The starting design is a 118-residue nanobody set against a zinc-ribbon domain-containing protein from Oscillospiraceae.

Target sequence: MAMNNCPRCGKQIPDAVQACPGCGYVLEEYKVTVQGRHSSAATAVAALREVCGYTPDRAAQVLNAMPEVVYTTAALEEAVHMAQLLSDAGFDVALYGKEGQVCFQRDLKD

Starting nanobody: QVQLVESGGGLVRPGGSLRLSCAASGSGFDYYSVGWYRQAPGKQRELVARIYPGGSTFYADSVKGRFTISRDNAKNAVYLQMNSLKPEDTAVYYCNALRHGYRLLNYWGQGTQVTVSS

Computed backbone of the complex, before any changes:
Amino acid sequence: MAMNNCPRCGKQIPDAVQACPGCGYVLEEYKVTVQGRHSSAATAVAALREVCGYTPDRAAQVLNAMPEVVYTTAALEEAVHMAQLLSDAGFDVALYGKEGQVCFQRDLKD
Amino acid sequence: QVQLVESGGGLVRPGGSLRLSCAASGSGFDYYSVGWYRQAPGKQRELVARIYPGGSTFYADSVKGRFTISRDNAKNAVYLQMNSLKPEDTAVYYCNALRHGYRLLNYWGQGTQVTVSS
């Protein structure tokens, strides 16, 4: 089993745990991934700027390099919220946790 | 490159209100999403609210309707208005500025204590 060190307290811990057993530091991050779009490049760039703070050039690079992780958070509620915002802006969105893709509602937007 | 200073914490009775401020120094504040997190003793730090560069907001379910996040980019400031405070809101509150790009830029303030008690 692969081991890592907790970034907060330094205790050696297995890669698969969700929280450090020594200090409670949350190790799992949700990754919001864009993997395609239905909207114009201008609309997609505006969305990445407004929601994620990208410069126009960086947003354009994301569009050319999908699939890309564009946002991470430890809070599942925020991850779902972000996925909804990007889906509403025309992106195909996948949400990943540490153990793979997180199942969320179909209506989150295809 | 971005420094964050929180203020406005204190002791308040249940049902009371406080307004937290997060003052930022540094450039490019308009491009950051700014969030308020809180950490109670023995608990993990949790996201309470975030305001994104375009002005949209996120609130944790536990604070919806009671807390309001806002930003004033001219003053490089973000505010958390906390109304109808409960003992469960007692925590250290942290301001966080976050920007995604080639690399994650992630800055934290030092925290301000909020105590809700009789």

Numbering runs sequentially along each chain, not by an antibody scheme. The binder's CDR2 lies across the target helices bearing Glu50, Glu78 and His81, while CDR3 reaches target Tyr71, on a strand, and the stretch from Gly53 to Gln61. The structures and outcomes described here all come from computation, not measurement.

Trial 1 makes His100Met and Tyr102Asp in the binder's CDR3. The histidine rests on target Tyr54 and Tyr71; the tyrosine lies against target Arg58 and hydrogen-bonds to Gln61. The predicted affinity exceeds that of the starting design, and the variant becomes the incumbent, the base for further changes. Met100 keeps target Tyr71, Asp102 only grazes Arg58, and a shift in pose brings binder Tyr52 onto Tyr71. The changed residues lose contacts, so the gain may come from this reseating.

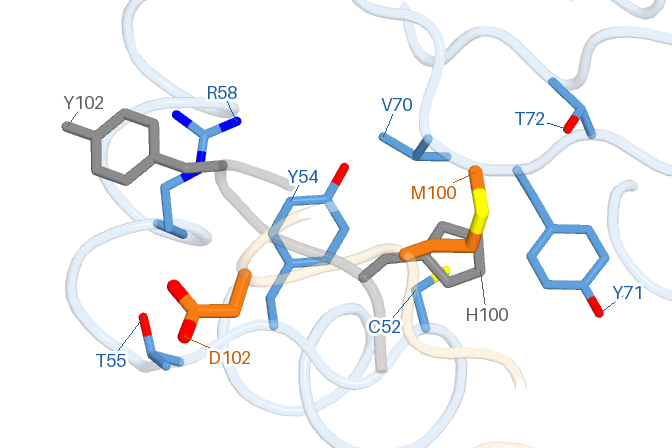
His100Met and Tyr102Asp near target Tyr54, Arg58 and Tyr71, with old side chains gray, new ones orange and target residues blue. In every panel, a dashed line is a polar contact in that particular model; only those that persist from model to model count as bonds in the text.

Trial 2 pairs Arg99Ser with Met100Phe. The arginine brushes target Gly53 and Thr55, and the methionine sits on target Tyr71. Against the incumbent, the pair likely loses heavily on binding. No reliable pose emerges. A rigid phenyl ring may fit poorly here, though the missing arginine could equally be responsible.

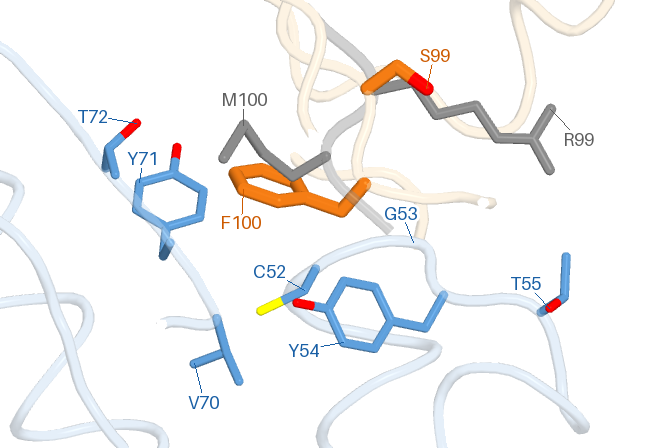
Arg99Ser and Met100Phe near target Gly53, Thr55 and Tyr71.

Trial 3 makes Ser33Asn in CDR1 and Arg50Gln in CDR2. The serine just reaches target Tyr71, while the arginine hydrogen-bonds to it and forms a salt bridge with target Glu78. Compared with the incumbent, predicted binding is far weaker. The nanobody cannot be placed with confidence. Neutral glutamine cannot preserve the salt bridge, which makes it the likelier culprit.

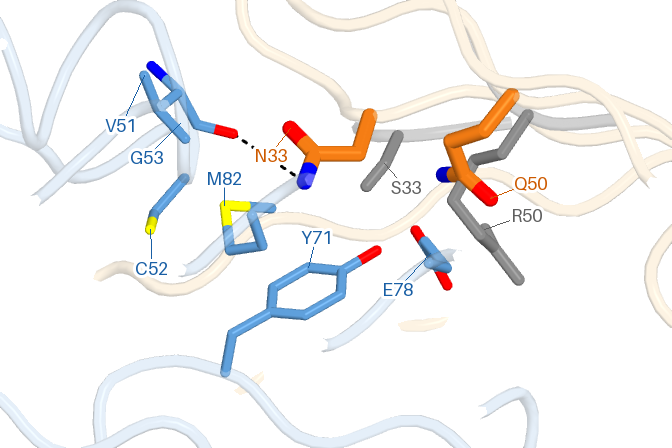
Ser33Asn and Arg50Gln near target Tyr71 and Glu78.

Trial 4 brings Tyr52Lys and Thr57Asn to CDR2. The tyrosine nestles against target Val51, Tyr71 and Met82 and hydrogen-bonds to Glu78; the threonine's backbone bonds to target His81. The expected affinity trails the incumbent's by a wide margin. There is no dependable pose to inspect, but lysine is plausibly a poor substitute for a ring among largely nonpolar neighbours.

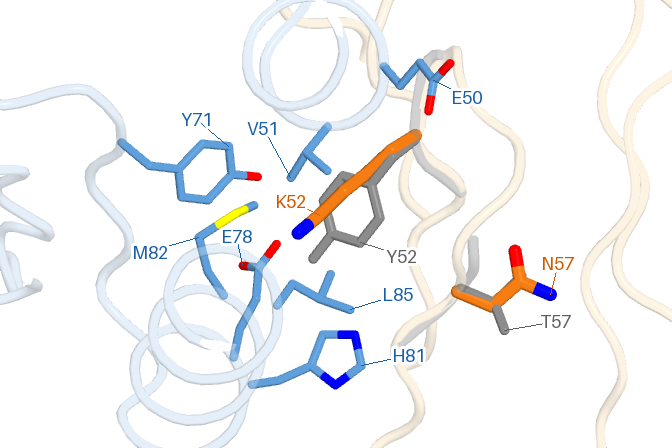
Tyr52Lys and Thr57Asn, laid onto the earlier pose, near target Val51, Glu78, His81 and Met82.

Trial 5 combines Tyr52Phe with Pro53Ala. The tyrosine's hydroxyl supplies that bond to target Glu78, and the proline leans on target Gly53. Against the incumbent, these changes likely lose badly on binding. The placement is again uncertain. Either the hydroxyl or proline's restraint on the loop may matter, and the trial cannot separate them.

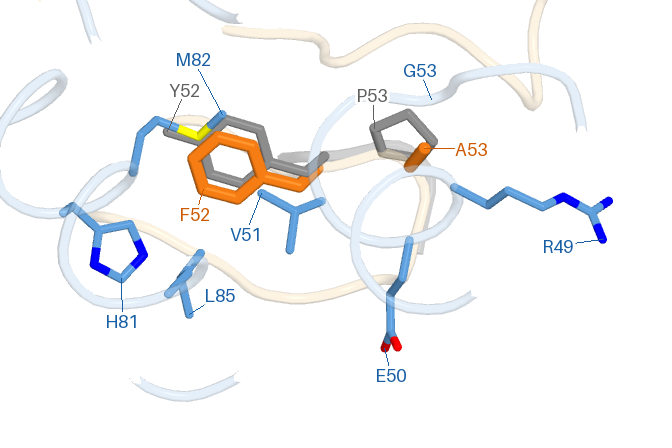
Tyr52Phe and Pro53Ala near target Val51, Gly53 and Met82.

Trial 6 makes Leu98Lys and Asp102Gly in CDR3, where the old residues only skim target Tyr71 and Arg58, respectively. Relative to the incumbent, predicted binding is stronger, and both changes are kept. Lys98 lies along target Tyr71, forms a salt bridge with Glu28 and hydrogen-bonds to the backbone of Thr72; Gly102 makes little contact. The pose shifts, bringing binder framework residues Gln44 and Arg45 onto target Arg8 and Pro7. Lysine probably suits the site because its hydrocarbon stem covers the ring while its amine reaches polar partners, though the glycine may contribute.

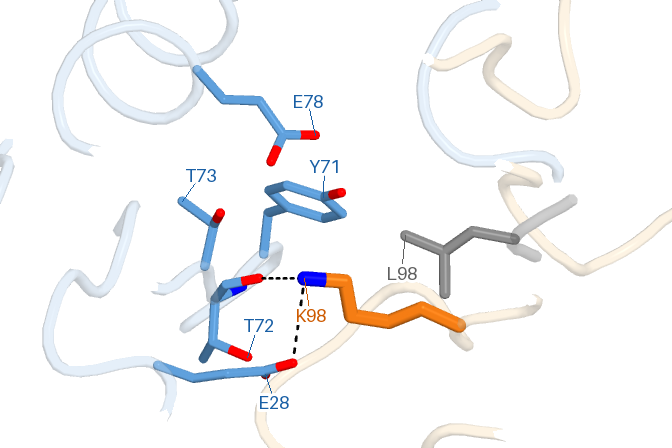
Leu98Lys near target Glu28, Tyr71 and Thr72.

Trial 7 makes Gly54Leu and Phe58Met in CDR2. The glycine shares a backbone-to-backbone hydrogen bond with target Glu50, and the phenylalanine covers target Glu77, Glu78 and His81. The computed affinity falls far below the incumbent's. No convincing complex forms in the model. Leucine may crowd the close backbone approach, and methionine lacks a flat face to lay on the helix.

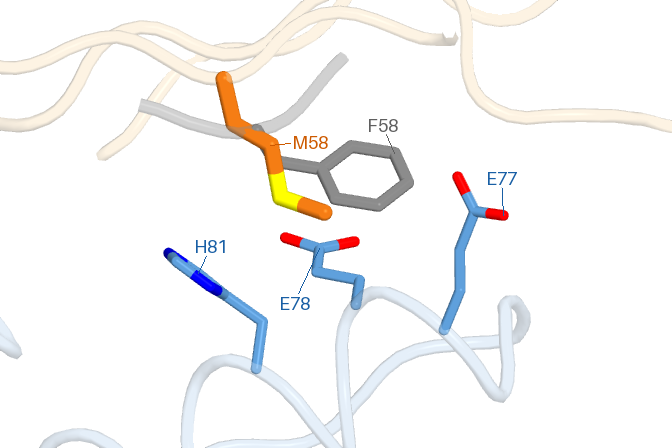
Phe58Met near target Glu77, Glu78 and His81.

Trial 8 makes Pro53Tyr and Ser56Leu in the same loop. The proline touches target Cys52 and Gly53, the serine target Leu85. Against the incumbent, the pair likely loses a great deal of binding strength. Tyr53 makes a backbone hydrogen bond with target Glu50 and Leu56 retains Leu85, but binder Arg50 loses its bond to target Tyr71, and binder Tyr52 comes off that ring. The extra bulk may unsettle CDR2.

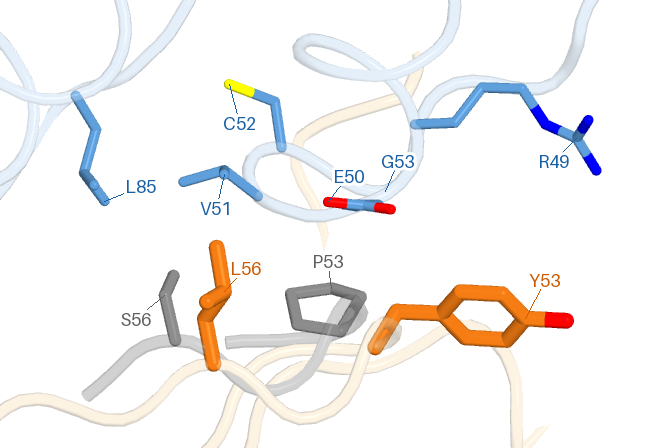
Pro53Tyr and Ser56Leu near target Glu50, Cys52 and Leu85.

Trial 9 tries Ser33Thr and Gly102Ser. The serine lightly touches target Tyr71, as the glycine does target Val69 and Thr72. Beside the incumbent, predicted binding is about equivalent, so neither is kept. Thr33 now packs against target Tyr71 and Ser102 against Val69, apparently adding too little to matter.

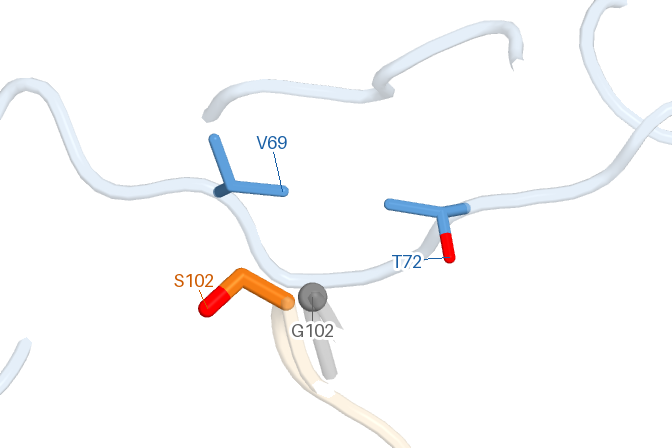
Gly102Ser near target Val69 and Thr72.

Trial 10 makes Gly54Asp and Phe58Ile, replacing the glycine bonded to target Glu50 and the ring over target Glu77, Glu78 and His81. The predicted affinity lags far behind the incumbent's. With no trustworthy pose, the reasons are conjecture: aspartate would bring negative charge near target Glu50, and branched isoleucine may cover the helix poorly.

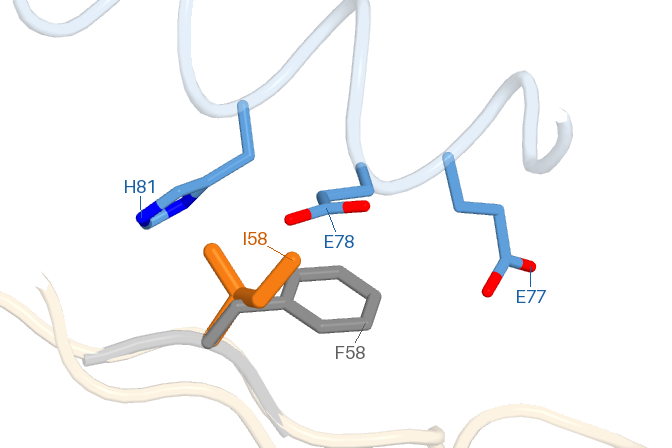
Phe58Ile, laid onto the earlier pose, near target Glu77, Glu78 and His81.

Trial 11 pairs Ser33Gly with Gly101Ile. The serine grazes target Tyr71, and the CDR3 glycine bonds backbone to backbone with target Val70. Against the incumbent, the pair likely comes out about even on binding and is not retained. Gly33 makes no lasting contact, while Ile101 gives up the bond and brushes target Tyr54 and Arg58. That bond seems dispensable, or is offset as binder Leu47 and Tyr52 settle on target Ala75 and Val51.

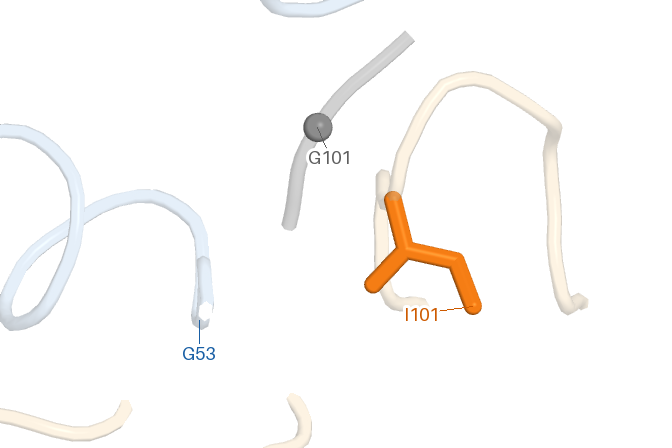
Gly101Ile near target Gly53, with the old binder laid onto the new pose.

Trial 12 makes Phe58His and Arg103Leu. The phenylalanine lies on the target helix around Glu78, and the CDR3 arginine scarcely reaches target Thr72. Compared with the incumbent, expected binding is much weaker. The pose is unresolved. Since the arginine made so little contact, suspicion falls on the smaller, more polar histidine, although an effect on CDR3's shape is possible.

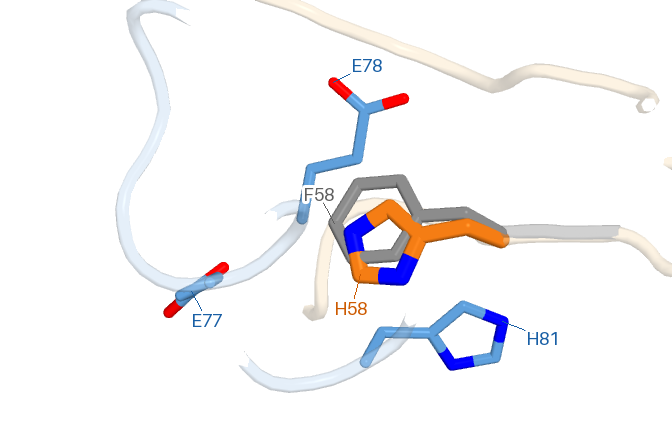
Phe58His, laid onto the earlier pose, near target Glu77, Glu78 and His81.

Trial 13 puts Gly101Arg, Leu104Tyr and Asn106Tyr into CDR3. The glycine bonds to target Val70. The other two make backbone hydrogen bonds to target Asn4 and meet Glu28, leucine by packing and asparagine by a hydrogen bond. The modelled affinity trails that of the incumbent. Arg101 finds no steady partner, both tyrosines lie against target Glu28, and Tyr106 preserves the asparagine's bonds. Binder Arg50 loses its bond to target Tyr71, as in trial 8, which may explain part of the cost.

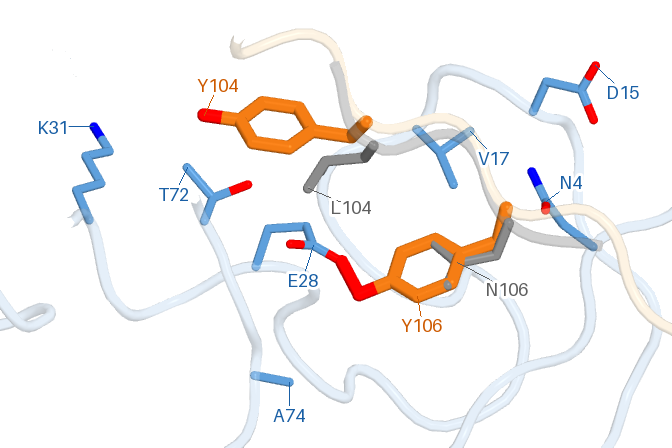
Leu104Tyr and Asn106Tyr near target Asn4, Glu28 and Thr72.

Trial 14 combines Tyr31Ile in CDR1 with Arg50Ile and Pro53Met. The tyrosine rests on target Gly53, the proline on Cys52 and Gly53, and the arginine links target Tyr71 and Glu78. Against the incumbent, the trio likely loses heavily on binding. The model settles on no clear arrangement. As in trial 3, removing the arginine's charge is a plausible cause, but it is not isolated.

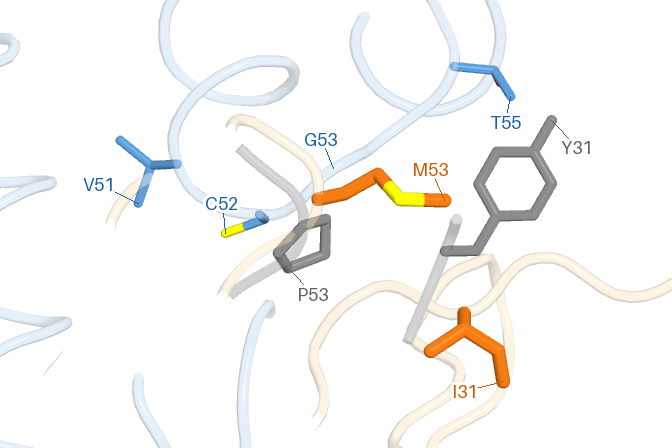
Tyr31Ile and Pro53Met near target Cys52, Gly53 and Thr55.

Trial 15 makes Phe58Tyr and Leu105Ala. The phenylalanine spans target Glu77, Glu78 and His81, while the CDR3 leucine skims target Asn4 and Asp15. Relative to the incumbent, predicted binding is roughly equivalent, and neither is kept. Both new residues reproduce the old contacts. Set beside methionine, isoleucine and histidine, tyrosine suggests that binder position 58 prefers a six-membered aromatic ring.

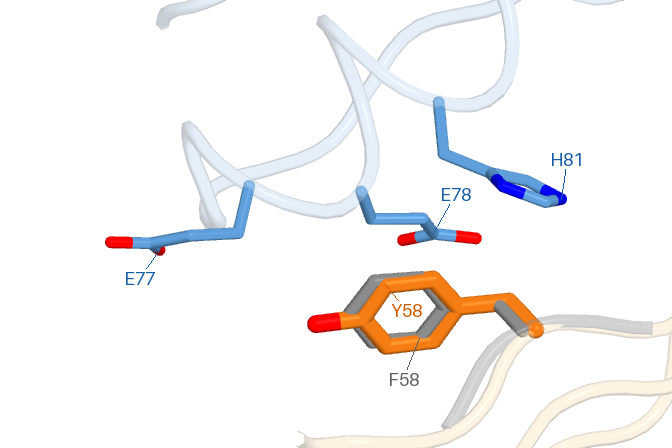
Phe58Tyr near target Glu77, Glu78 and His81.

Trial 16 makes Ser33Met, Thr57Ser and Met100His. The serine brushes target Tyr71, the threonine's backbone bonds to target His81, and the methionine by now touches target Cys52, Tyr54, Tyr71 and Met82. The predicted affinity exceeds the incumbent's, and all three carry forward. In a shifted pose, Met33 covers target Cys52 and Tyr71, Ser57 keeps the backbone bond, and His100 hydrogen-bonds to target Tyr54 and the backbone of Val70. This restores the histidine removed in trial 1. Perhaps Met33 takes over the nonpolar packing and frees position 100 for polar contacts, though no single change can be credited.

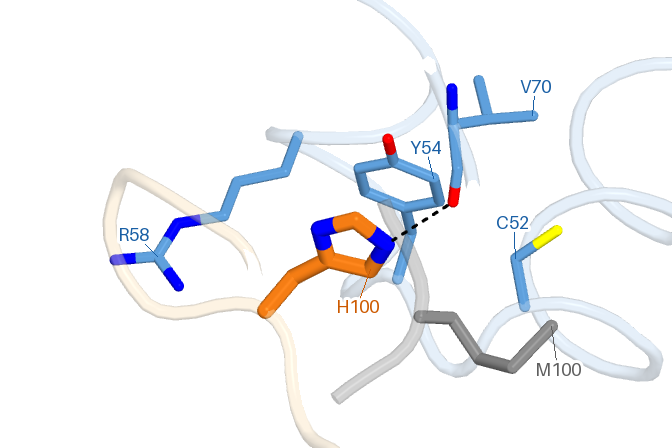
Met100His near target Tyr54 and Val70, with the old binder laid onto the new pose.

Trial 17 pairs Met33Glu with Lys98Met. The methionine sits on target Cys52 and Tyr71, and the lysine engages target Glu28, Tyr71 and Thr72. Compared with the incumbent, computed binding is far weaker. No credible pose results. Both changes are suspect, since one puts charge on a largely nonpolar patch and the other removes a salt bridge.

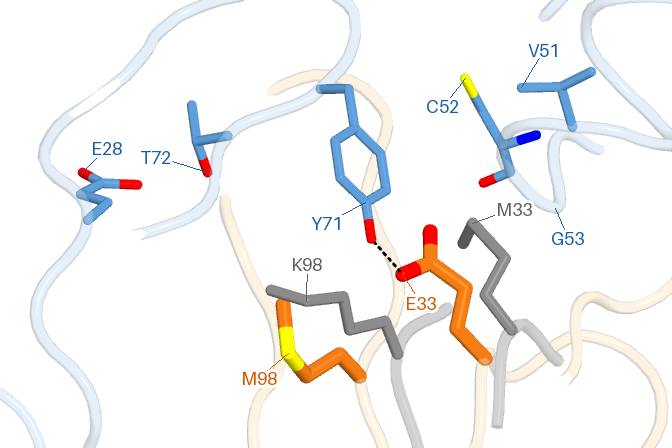
Met33Glu and Lys98Met near target Glu28, Cys52 and Tyr71.

The best design overall is that of trial 16, predicted to bind far better than the start. Its net changes are Ser33Met, Thr57Ser, Leu98Lys and Tyr102Gly.

Final nanobody: QVQLVESGGGLVRPGGSLRLSCAASGSGFDYYMVGWYRQAPGKQRELVARIYPGGSSFYADSVKGRFTISRDNAKNAVYLQMNSLKPEDTAVYYCNAKRHGGRLLNYWGQGTQVTVSS

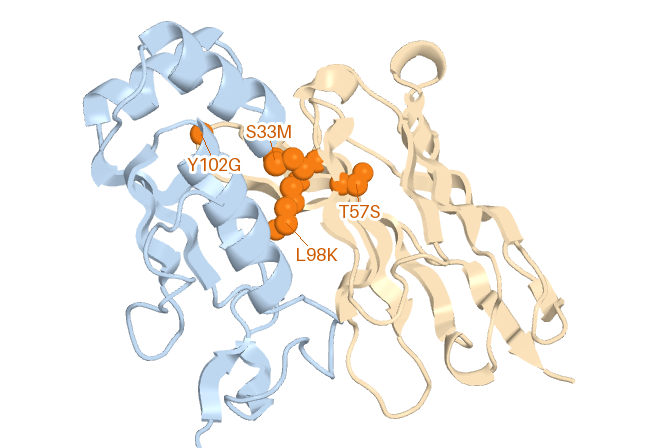
The final complex, with the target pale blue, the binder pale orange and side chains that differ from the start as orange spheres.

The predictions favor a binder that preserves CDR2's fit to the target helices. That means Arg50 for its charge against target Glu78 and its bond to Tyr71, Tyr52 for a ring on target Val51 and Met82 with a hydroxyl toward Glu78, and phenylalanine or tyrosine at 58. Binder Pro53 and Gly54 are best left beside target Glu50, while position 57 bonds through its backbone and accepts serine or threonine.

Around target Tyr71, they favor a lysine at binder position 98 that reaches target Glu28, and a flexible nonpolar methionine at 33 together with a hydrogen-bonding histidine at 100. Binder position 102 can be small, and 105 appears tolerant. Because changes always came in groups, these individual preferences remain inferences. What the predictions discourage is removing either salt bridge, adding bulk to the CDR2 turn, giving up the six-membered ring at 58, and placing charge at binder positions 33 or 52, which face largely nonpolar target surface.